# Side-chain substitutions in a nanobody directed at an ANTAR domain-containing protein

The nanobody covers a largely hydrophobic helical surface of an ANTAR domain-containing protein from Mycobacteriaceae, together with an adjoining loop and the arginine-rich segment near the N-terminus. All structures and effects described here come from comparing computed models, and none has been measured.

Target sequence: MTQVDRRADPDSRRVIDLAIGILMGLRGCSEGEAFDDLVDAVHETGIGPAGLAAALTHVVGGKGERVAHQSEVIRVWGHLLTTRSGLRDRDHLN

Starting nanobody: QVQLQESGGGLVQAGGSLRLSCTASGRTGIILAVGWFRQAPGKEREFVATVSWYDPDTDYADSVKGRFTISRDNAKNTVYLQMNSLKPEDTAVYYCAAEVLTPRSPPGEYTYWGQGTQVTVSS

Structure prediction before any mutation:
Amino acid sequence: MTQVDRRADPDSRRVIDLAIGILMGLRGCSEGEAFDDLVDAVHETGIGPAGLAAALTHVVGGKGERVAHQSEVIRVWGHLLTTRSGLRDRDHLN
Amino acid sequence: QVQLQESGGGLVQAGGSLRLSCTASGRTGIILAVGWFRQAPGKEREFVATVSWYDPDTDYADSVKGRFTISRDNAKNTVYLQMNSLKPEDTAVYYCAAEVLTPRSPPGEYTYWGQGTQVTVSS
Repeated sequence: MTQVDRRADPDSRRVIDLAIGILMGLRGCSEGEAFDDLVDAVHETGIGPAGLAAALTHVVGGKGERVAHQSEVIRVWGHLLTTRSGLRDRDHLN
Repeated sequence: QVQLQESGGGLVQAGGSLRLSCTASGRTGIILAVGWFRQAPGKEREFVATVSWYDPDTDYADSVKGRFTISRDNAKNTVYLQMNSLKPEDTAVYYCAAEVLTPRSPPGEYTYWGQGTQVTVSS
């Protein structure tokens, strides 16, 4: 096994891990099931895991700004976002 | 659960060109990057080039910059290495390798390897 002298992007792995945590909460599932959900989304959309993870994190964060891949995230996970993410956003309004 | 098959190696005279192909098959997982590595007899395997699967990022060893170009065709699950201006020092077995995302994968680790294709550059 050869480790290439190419610096990993720690922000990419961090945002993937955040997205896995978000999916665990939205779906009420294990870390492994959330990881598989992300894998399925990558295969369905053709968008890389860091890009989807960043988009999901921004959409759930609720700032309303447009981000890359937002429409794909809504298409794949929108059914979860309208039921559970809305509750999270509403807590901050109260 | 990624299988990699190289092709396109052969014998070429110095100054010539070859194009290597690496086709990924099998299921599963997320390929993050595909790289080319090479090993000459009696030497350690060395990095040649890499391309990210979902981003346009590429990187090259200094010894091949300007002569080699890596590219990908995601629809065919194939990565190419165009090797121009070949030198006898480029003689080696060329391996493709894939970095695959897993829950525990360390960044930058290439865990799936092809069987290699011989490139021989005669002077």

Numbering runs sequentially along each chain and follows no antibody convention. At the outset, nanobody Ile30 (CDR1), Tyr54 (CDR2) and Leu101 (CDR3) gather around target Pro49, while CDR3 also reaches target Arg6 and Arg13. Mutations always refer to the nanobody. Each candidate is compared with the parent sequence, the best design up to that point.

1. Tyr54Ser + Glu99Ser + Leu101Gly is predicted to diminish binding sharply. In the parent, Tyr54 lies against target Val42 and the Ile47–Pro49 stretch, Glu99 forms a salt bridge with target Arg6, and Leu101 meets target Phe35 and Pro49. With these side chains shortened or removed, no reliable complex is modelled, although their separate contributions cannot be resolved.

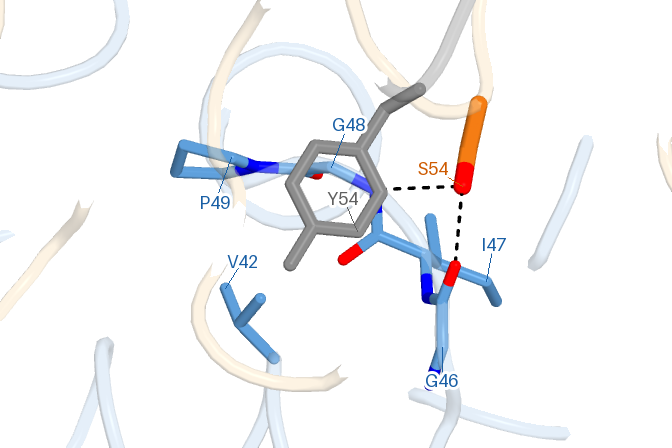
Tyr54Ser near target Val42 and Gly46–Pro49, with the old side chain in gray, the new one in orange and target residues in blue. Throughout, dashed lines are the polar contacts of just the one model drawn; the description keeps to bonds found in a majority of the models.

2. Glu109Ser leaves predicted binding essentially unchanged. This CDR3 residue gives up its contact with target Met1, and the nanobody shifts, losing framework contacts with target Thr2 and a backbone hydrogen bond to target His43. The extreme N-terminus thus appears to contribute little. The parent is retained.

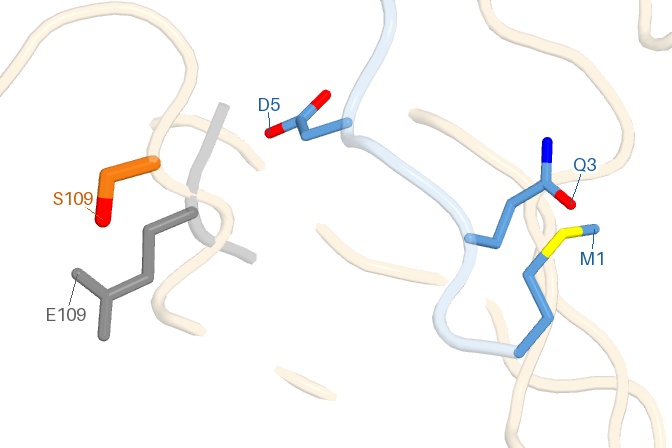
Glu109Ser beside target Met1, Gln3 and Asp5.

3. With Tyr54Val, predicted binding is far weaker, and the nanobody has no dependable placement. Valine is hydrophobic but short, and probably cannot span target Val42, Ile47, Gly48 and Pro49 as the flat tyrosine ring does.

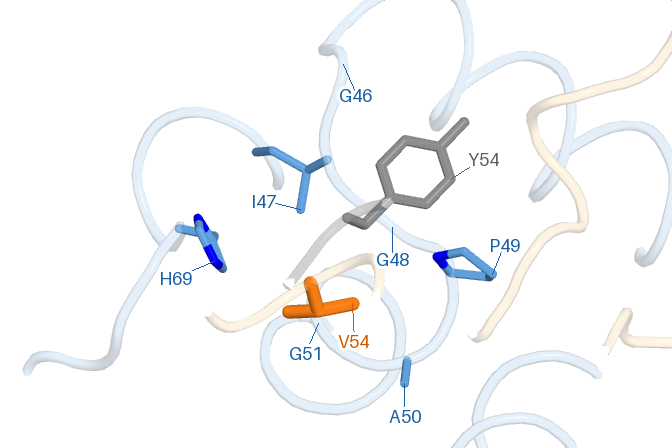
Tyr54Val near target Gly46–Gly51 and His69.

4. Ile30Asn is predicted to diminish binding severely. Isoleucine nestles against target Val39, Val42 and Pro49, whereas the asparagine candidate yields no trustworthy complex. These nonpolar side chains offer an amide no hydrogen-bonding partner, which plausibly makes its burial costly.

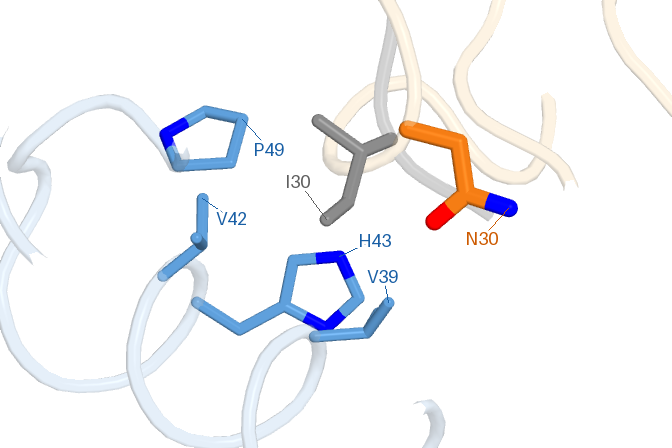
Ile30Asn among target Val39, Val42, His43 and Pro49.

5. Predicted binding is much weaker for Tyr54Met, whose position on the target is uncertain. Methionine has more reach than valine, but its narrow, flexible chain seems a poor substitute for a ring lying across target Val42 and Ile47–Pro49.

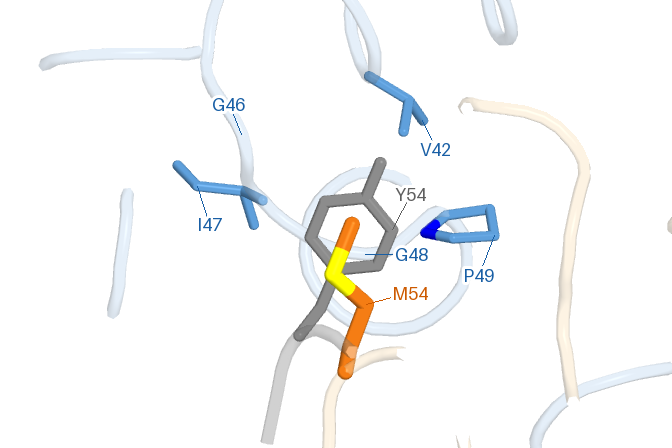
Tyr54Met near target Val42 and Gly46–Pro49.

6. Leu32Asp is predicted to diminish binding. This CDR1 leucine only grazes target Pro49, and aspartate instead forms a salt bridge with target Arg6. However, nanobody Ser105 loses its hydrogen bond to target Arg13, and nanobody Glu109 leaves target Met1. The new ion pair may not repay these losses and the cost of stripping water from a carboxylate.

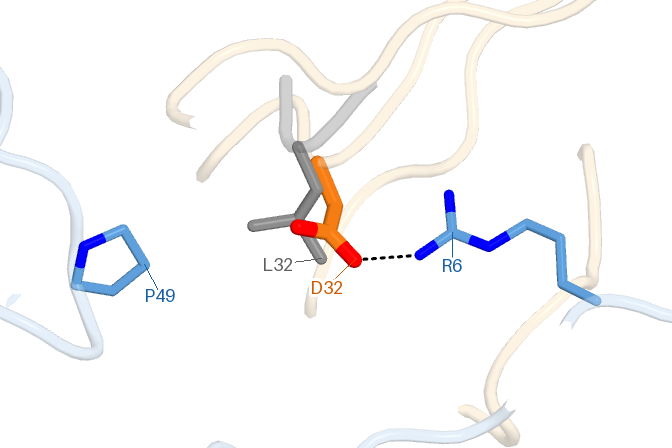
Leu32Asp with target Arg6 and Pro49.

7. For Ile30Lys, predicted binding is far weaker, and no convincing complex emerges. Lysine would bring a long, charged side chain to the site isoleucine fills against target Val39, Val42 and Pro49. Together with the asparagine result, this suggests that the site requires a nonpolar occupant.

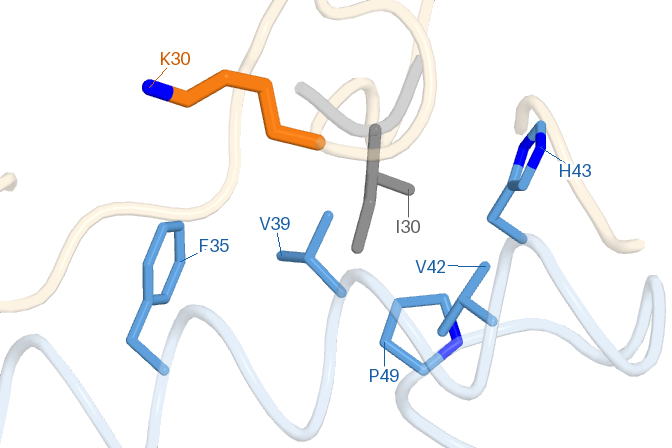
Ile30Lys near target Phe35, Val39, Val42, His43 and Pro49.

8. Ile30Leu + Leu101Trp + Glu109Asp is predicted to diminish binding greatly, leaving the binding orientation unresolved. Leucine alters the branching against target Val39 and Val42, tryptophan adds bulk near target Phe35 and Pro49, and aspartate shortens the side chain touching target Met1. Poor steric fit is plausible, but no single mutation can be blamed.

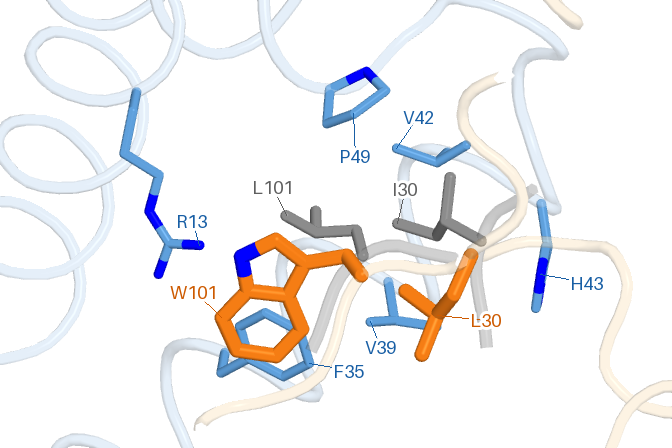
Leu101Trp and Ile30Leu laid onto the parent pose, near target Arg13, Phe35, Val39, Val42 and Pro49.

9. With Tyr54Arg + Glu109Asp + Tyr110Ser, predicted binding is weaker. Arginine keeps contact with target Val42, Ile47 and Gly48, perhaps through its length and planar end, but misses Pro49. The two CDR3 replacements lose hold of target Met1 and Val4. The nanobody shifts and makes new contacts along target Val4–Arg6, while its Ile30 leaves target Val42 and Pro49, a loss that may outweigh those gains.

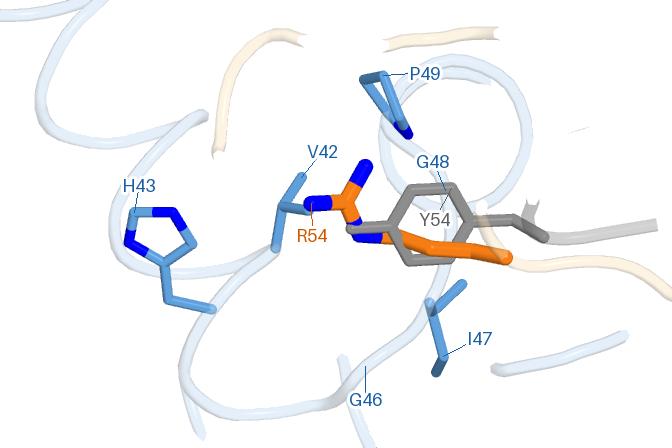
Tyr54Arg near target Val42, His43 and Gly46–Pro49.

10. Leu101Ala + Pro103Gly + Pro107Leu is predicted to diminish binding markedly. In the parent, Leu101 and Pro103 both rest on target Phe35, and Pro107 touches target Ala8. The candidate has no reliable pose, possibly because it both reduces the cover over target Phe35 and removes prolines that stiffen CDR3.

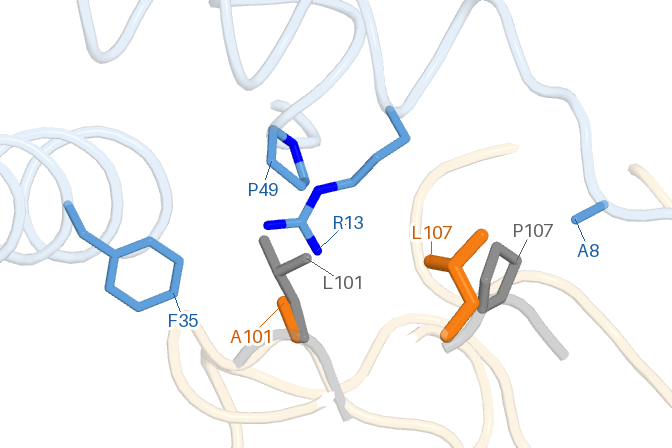
Leu101Ala and Pro107Leu laid onto the parent pose, near target Ala8, Arg13, Phe35 and Pro49.

11. Predicted binding is far weaker after Leu32Phe + Ser52Arg + Leu101Ser, with no settled arrangement of the two proteins. Leu32 and the CDR2 residue Ser52 originally just brush target Pro49 and Arg6, respectively. Crowding, repulsion between arginines and loss of the leucine against target Phe35 could each contribute.

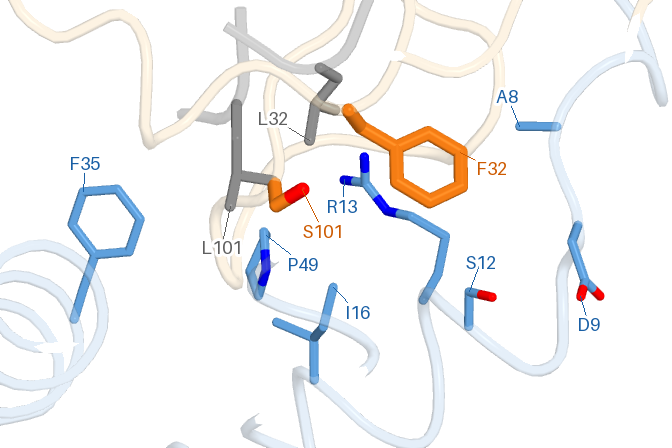
Leu101Ser and Leu32Phe near target Arg13, Ile16, Phe35 and Pro49.

12. Tyr54Ile is predicted to diminish binding steeply and gives no credible complex. Like valine and methionine, isoleucine cannot stand in for the ring over target Val42 and Ile47–Pro49. Shape and reach appear to matter here beyond hydrophobicity alone.

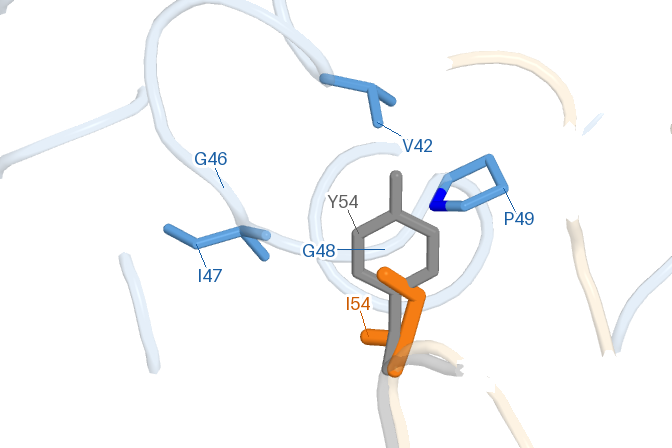
Tyr54Ile laid onto the parent pose, near target Val42 and Gly46–Pro49.

13. Tyr110Leu makes little difference to predicted binding. The tyrosine touches target Val4, whereas leucine finds no lasting partner, and nanobody Glu109 also releases target Met1. These peripheral contacts seem dispensable. The starting design remains the parent.

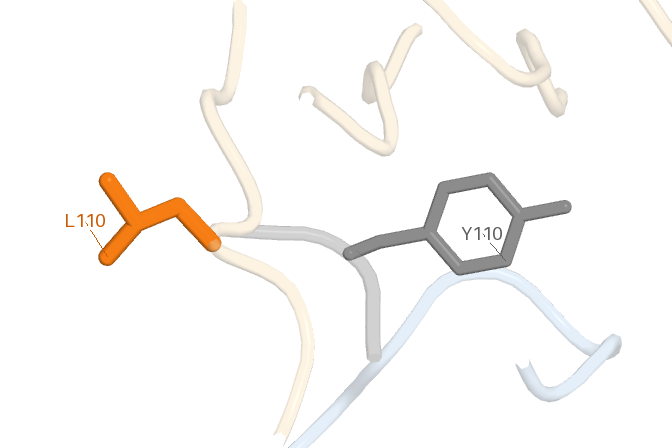
Tyr110Leu, with the old nanobody laid onto the new pose and no target residue close enough to draw.

14. Pro106Ile is predicted to boost binding. Neither residue at this CDR3 position makes sustained contact with the target, and nanobody Thr50 loses its contact with target Arg6, so the contacts do not explain the gain. An effect on loop conformation is possible. This candidate becomes the parent.

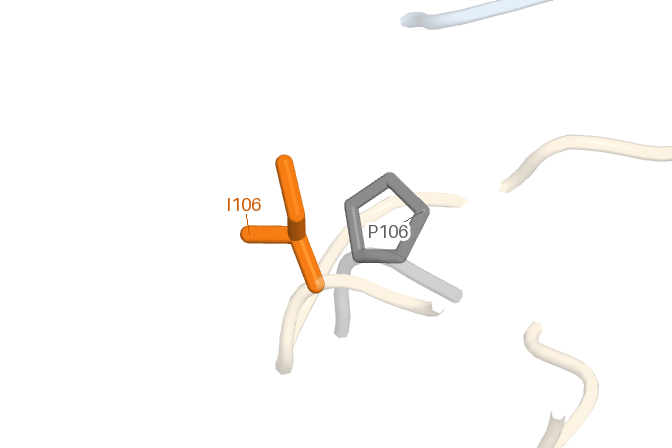
Pro106Ile, with no target residue close enough to draw.

15. With Pro103Leu, predicted binding is stronger, and the mutation is carried forward. Leucine preserves the backbone hydrogen bond to target Arg13 and the packing against target Phe35, while also reaching target Glu31. Its longer nonpolar side chain probably covers more of this helix face than the proline ring can.

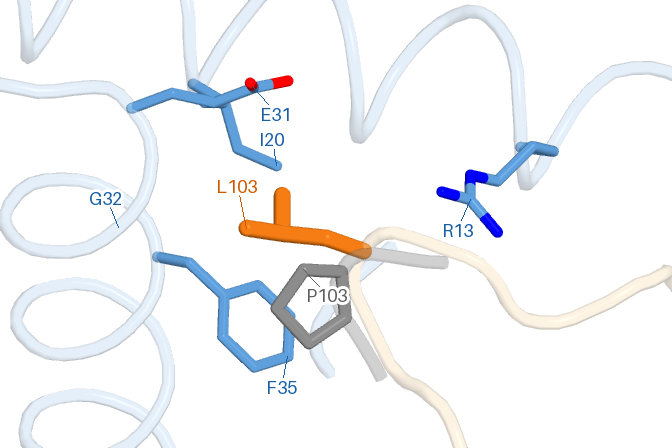
Pro103Leu near target Arg13, Ile20, Glu31, Gly32 and Phe35.

16. Leu103Lys is predicted to diminish binding. Lysine keeps the contacts with target Arg13 and Phe35, but loses the one with target Glu31 and forms no salt bridge despite the opposite charges. The nanobody also shifts, breaking the backbone hydrogen bond between its Gly29 and target His43. Nonpolar packing appears more useful here than charge, and leucine stays.

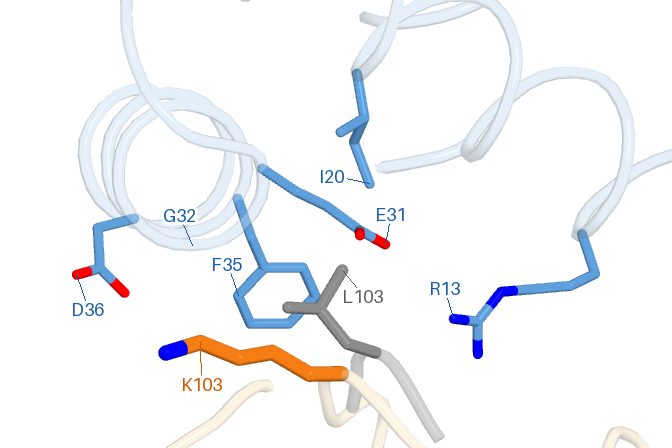
Leu103Lys near target Arg13, Glu31, Phe35 and Asp36.

17. Predicted binding is far weaker with Thr102Arg. The backbone at this CDR3 position still hydrogen-bonds to target Arg13, and in the shifted complex nanobody Arg104 gains a salt bridge with target Glu31. In CDR1, however, Gly29 loses target His43, and Ile30 loses target Val42 and Pro49. Accommodating the larger side chain apparently pulls CDR1 away from its hydrophobic site.

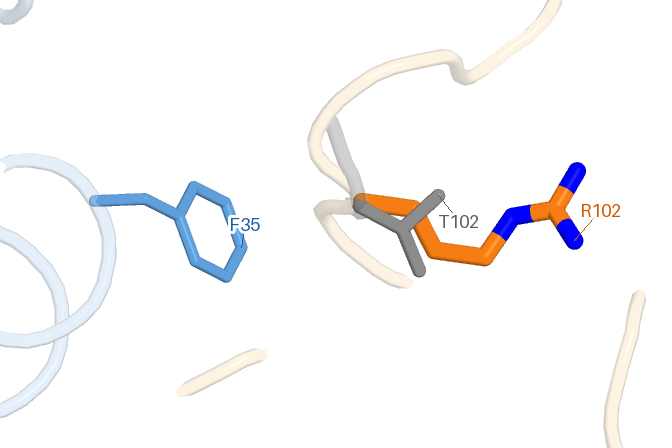
Thr102Arg beside target Phe35.

18. Arg27Phe + Ile30Val + Tyr110Met is predicted to boost binding. Position 27 in CDR1 has no steady target partner before or after, and Val30 retains the contacts with target Val39, Val42 and Pro49. Whereas Tyr110 in this parent only skims target Gln3 and Arg6, Met110 lies against Asp5 and Arg6 and makes a backbone hydrogen bond to Asp5. As the nanobody shifts, its Ala33 meets target Arg6, its Phe37 meets target Asp5, and its Asp59 forms a salt bridge with target Arg7. Closer engagement of this segment may explain the gain, although no mutation is isolated. All three enter the parent sequence.

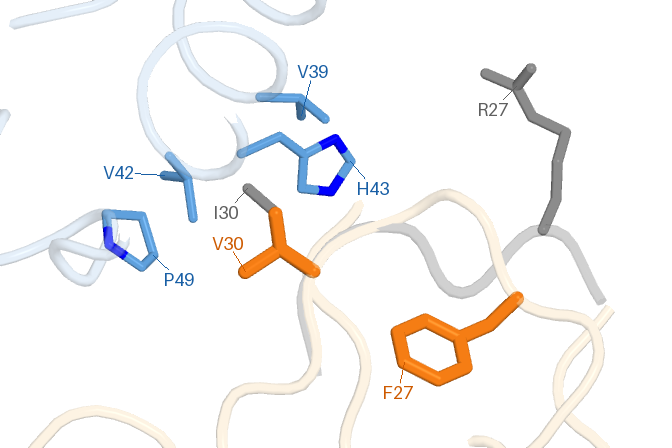
Ile30Val and Arg27Phe, shown with target Val39, Val42, His43 and Pro49.

19. Gly108Pro is predicted to diminish binding sharply. This CDR3 glycine makes backbone-to-backbone hydrogen bonds with target Asp5 and Arg6, which proline exchanges for contact with target Ala8. The nanobody moves, and its Ala33, Phe37 and Asp59 lose their hold on target Asp5–Arg7. Proline lacks an amide hydrogen and restricts the backbone, which probably prevents the pairing. The mutation is not retained.

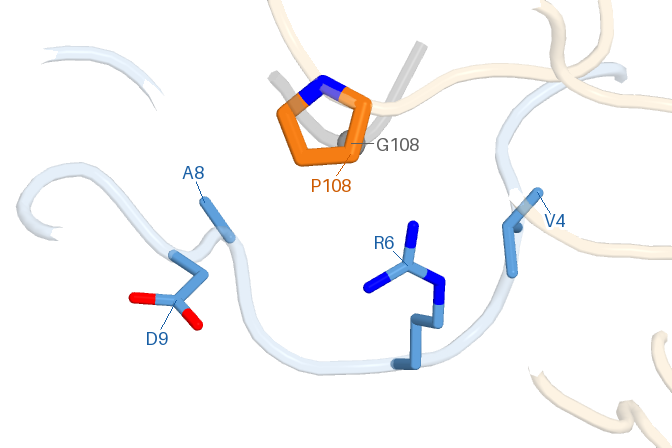
Gly108Pro near target Val4, Arg6, Ala8 and Asp9.

The best design overall is candidate 18, which differs from the start by Arg27Phe + Ile30Val + Pro103Leu + Pro106Ile + Tyr110Met. Its interface is modelled with confidence, and its predicted binding is far stronger than that of the starting nanobody.

Final nanobody: QVQLQESGGGLVQAGGSLRLSCTASGFTGVILAVGWFRQAPGKEREFVATVSWYDPDTDYADSVKGRFTISRDNAKNTVYLQMNSLKPEDTAVYYCAAEVLTLRSIPGEMTYWGQGTQVTVSS

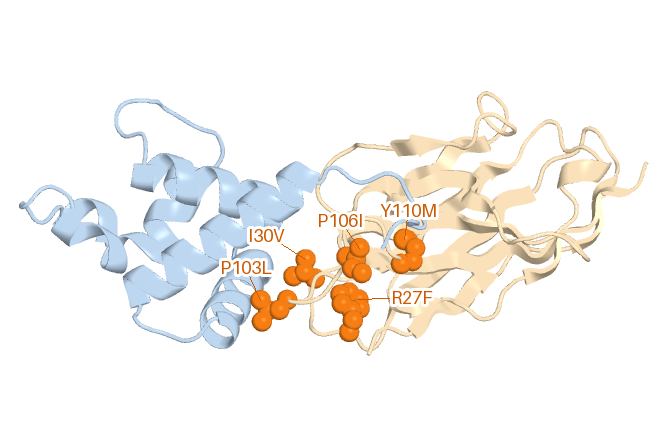
The final complex, with the target in pale blue, the nanobody in pale orange and side chains that differ from the start as orange spheres.

On the hydrophobic surface of this target, the predictions favor closely fitting nonpolar and aromatic side chains. Nanobody position 30 suits valine or isoleucine against target Val39, Val42 and Pro49, and position 54 suits tyrosine across target Val42 and Gly46–Pro49. Leucine is preferred at 103, against target Glu31 and Phe35. Leucine also seems worth keeping at 101, against target Ile16, Phe35 and Pro49, although it is only ever replaced alongside other mutations.

On the polar surface, the favored design holds target Arg13 through the backbone of residues 102 and 103 and through Ser105, and target His43 through the CDR1 backbone. Gly108 and Met110 lie along target Asp5 and Arg6, while nanobody Arg45, Glu99 and Asp59 form salt bridges with target Asp5, Arg6 and Arg7, respectively. Isoleucine is favored at 106 without touching the target.

The predictions argue against polar or charged residues at 30, aliphatic replacements at 54, aspartate at 32, arginine at 102, lysine at 103 and proline at 108. They give little weight to contacts with the extreme N-terminus of the target, and do not reward a new salt bridge that comes at the expense of established packing or hydrogen bonds.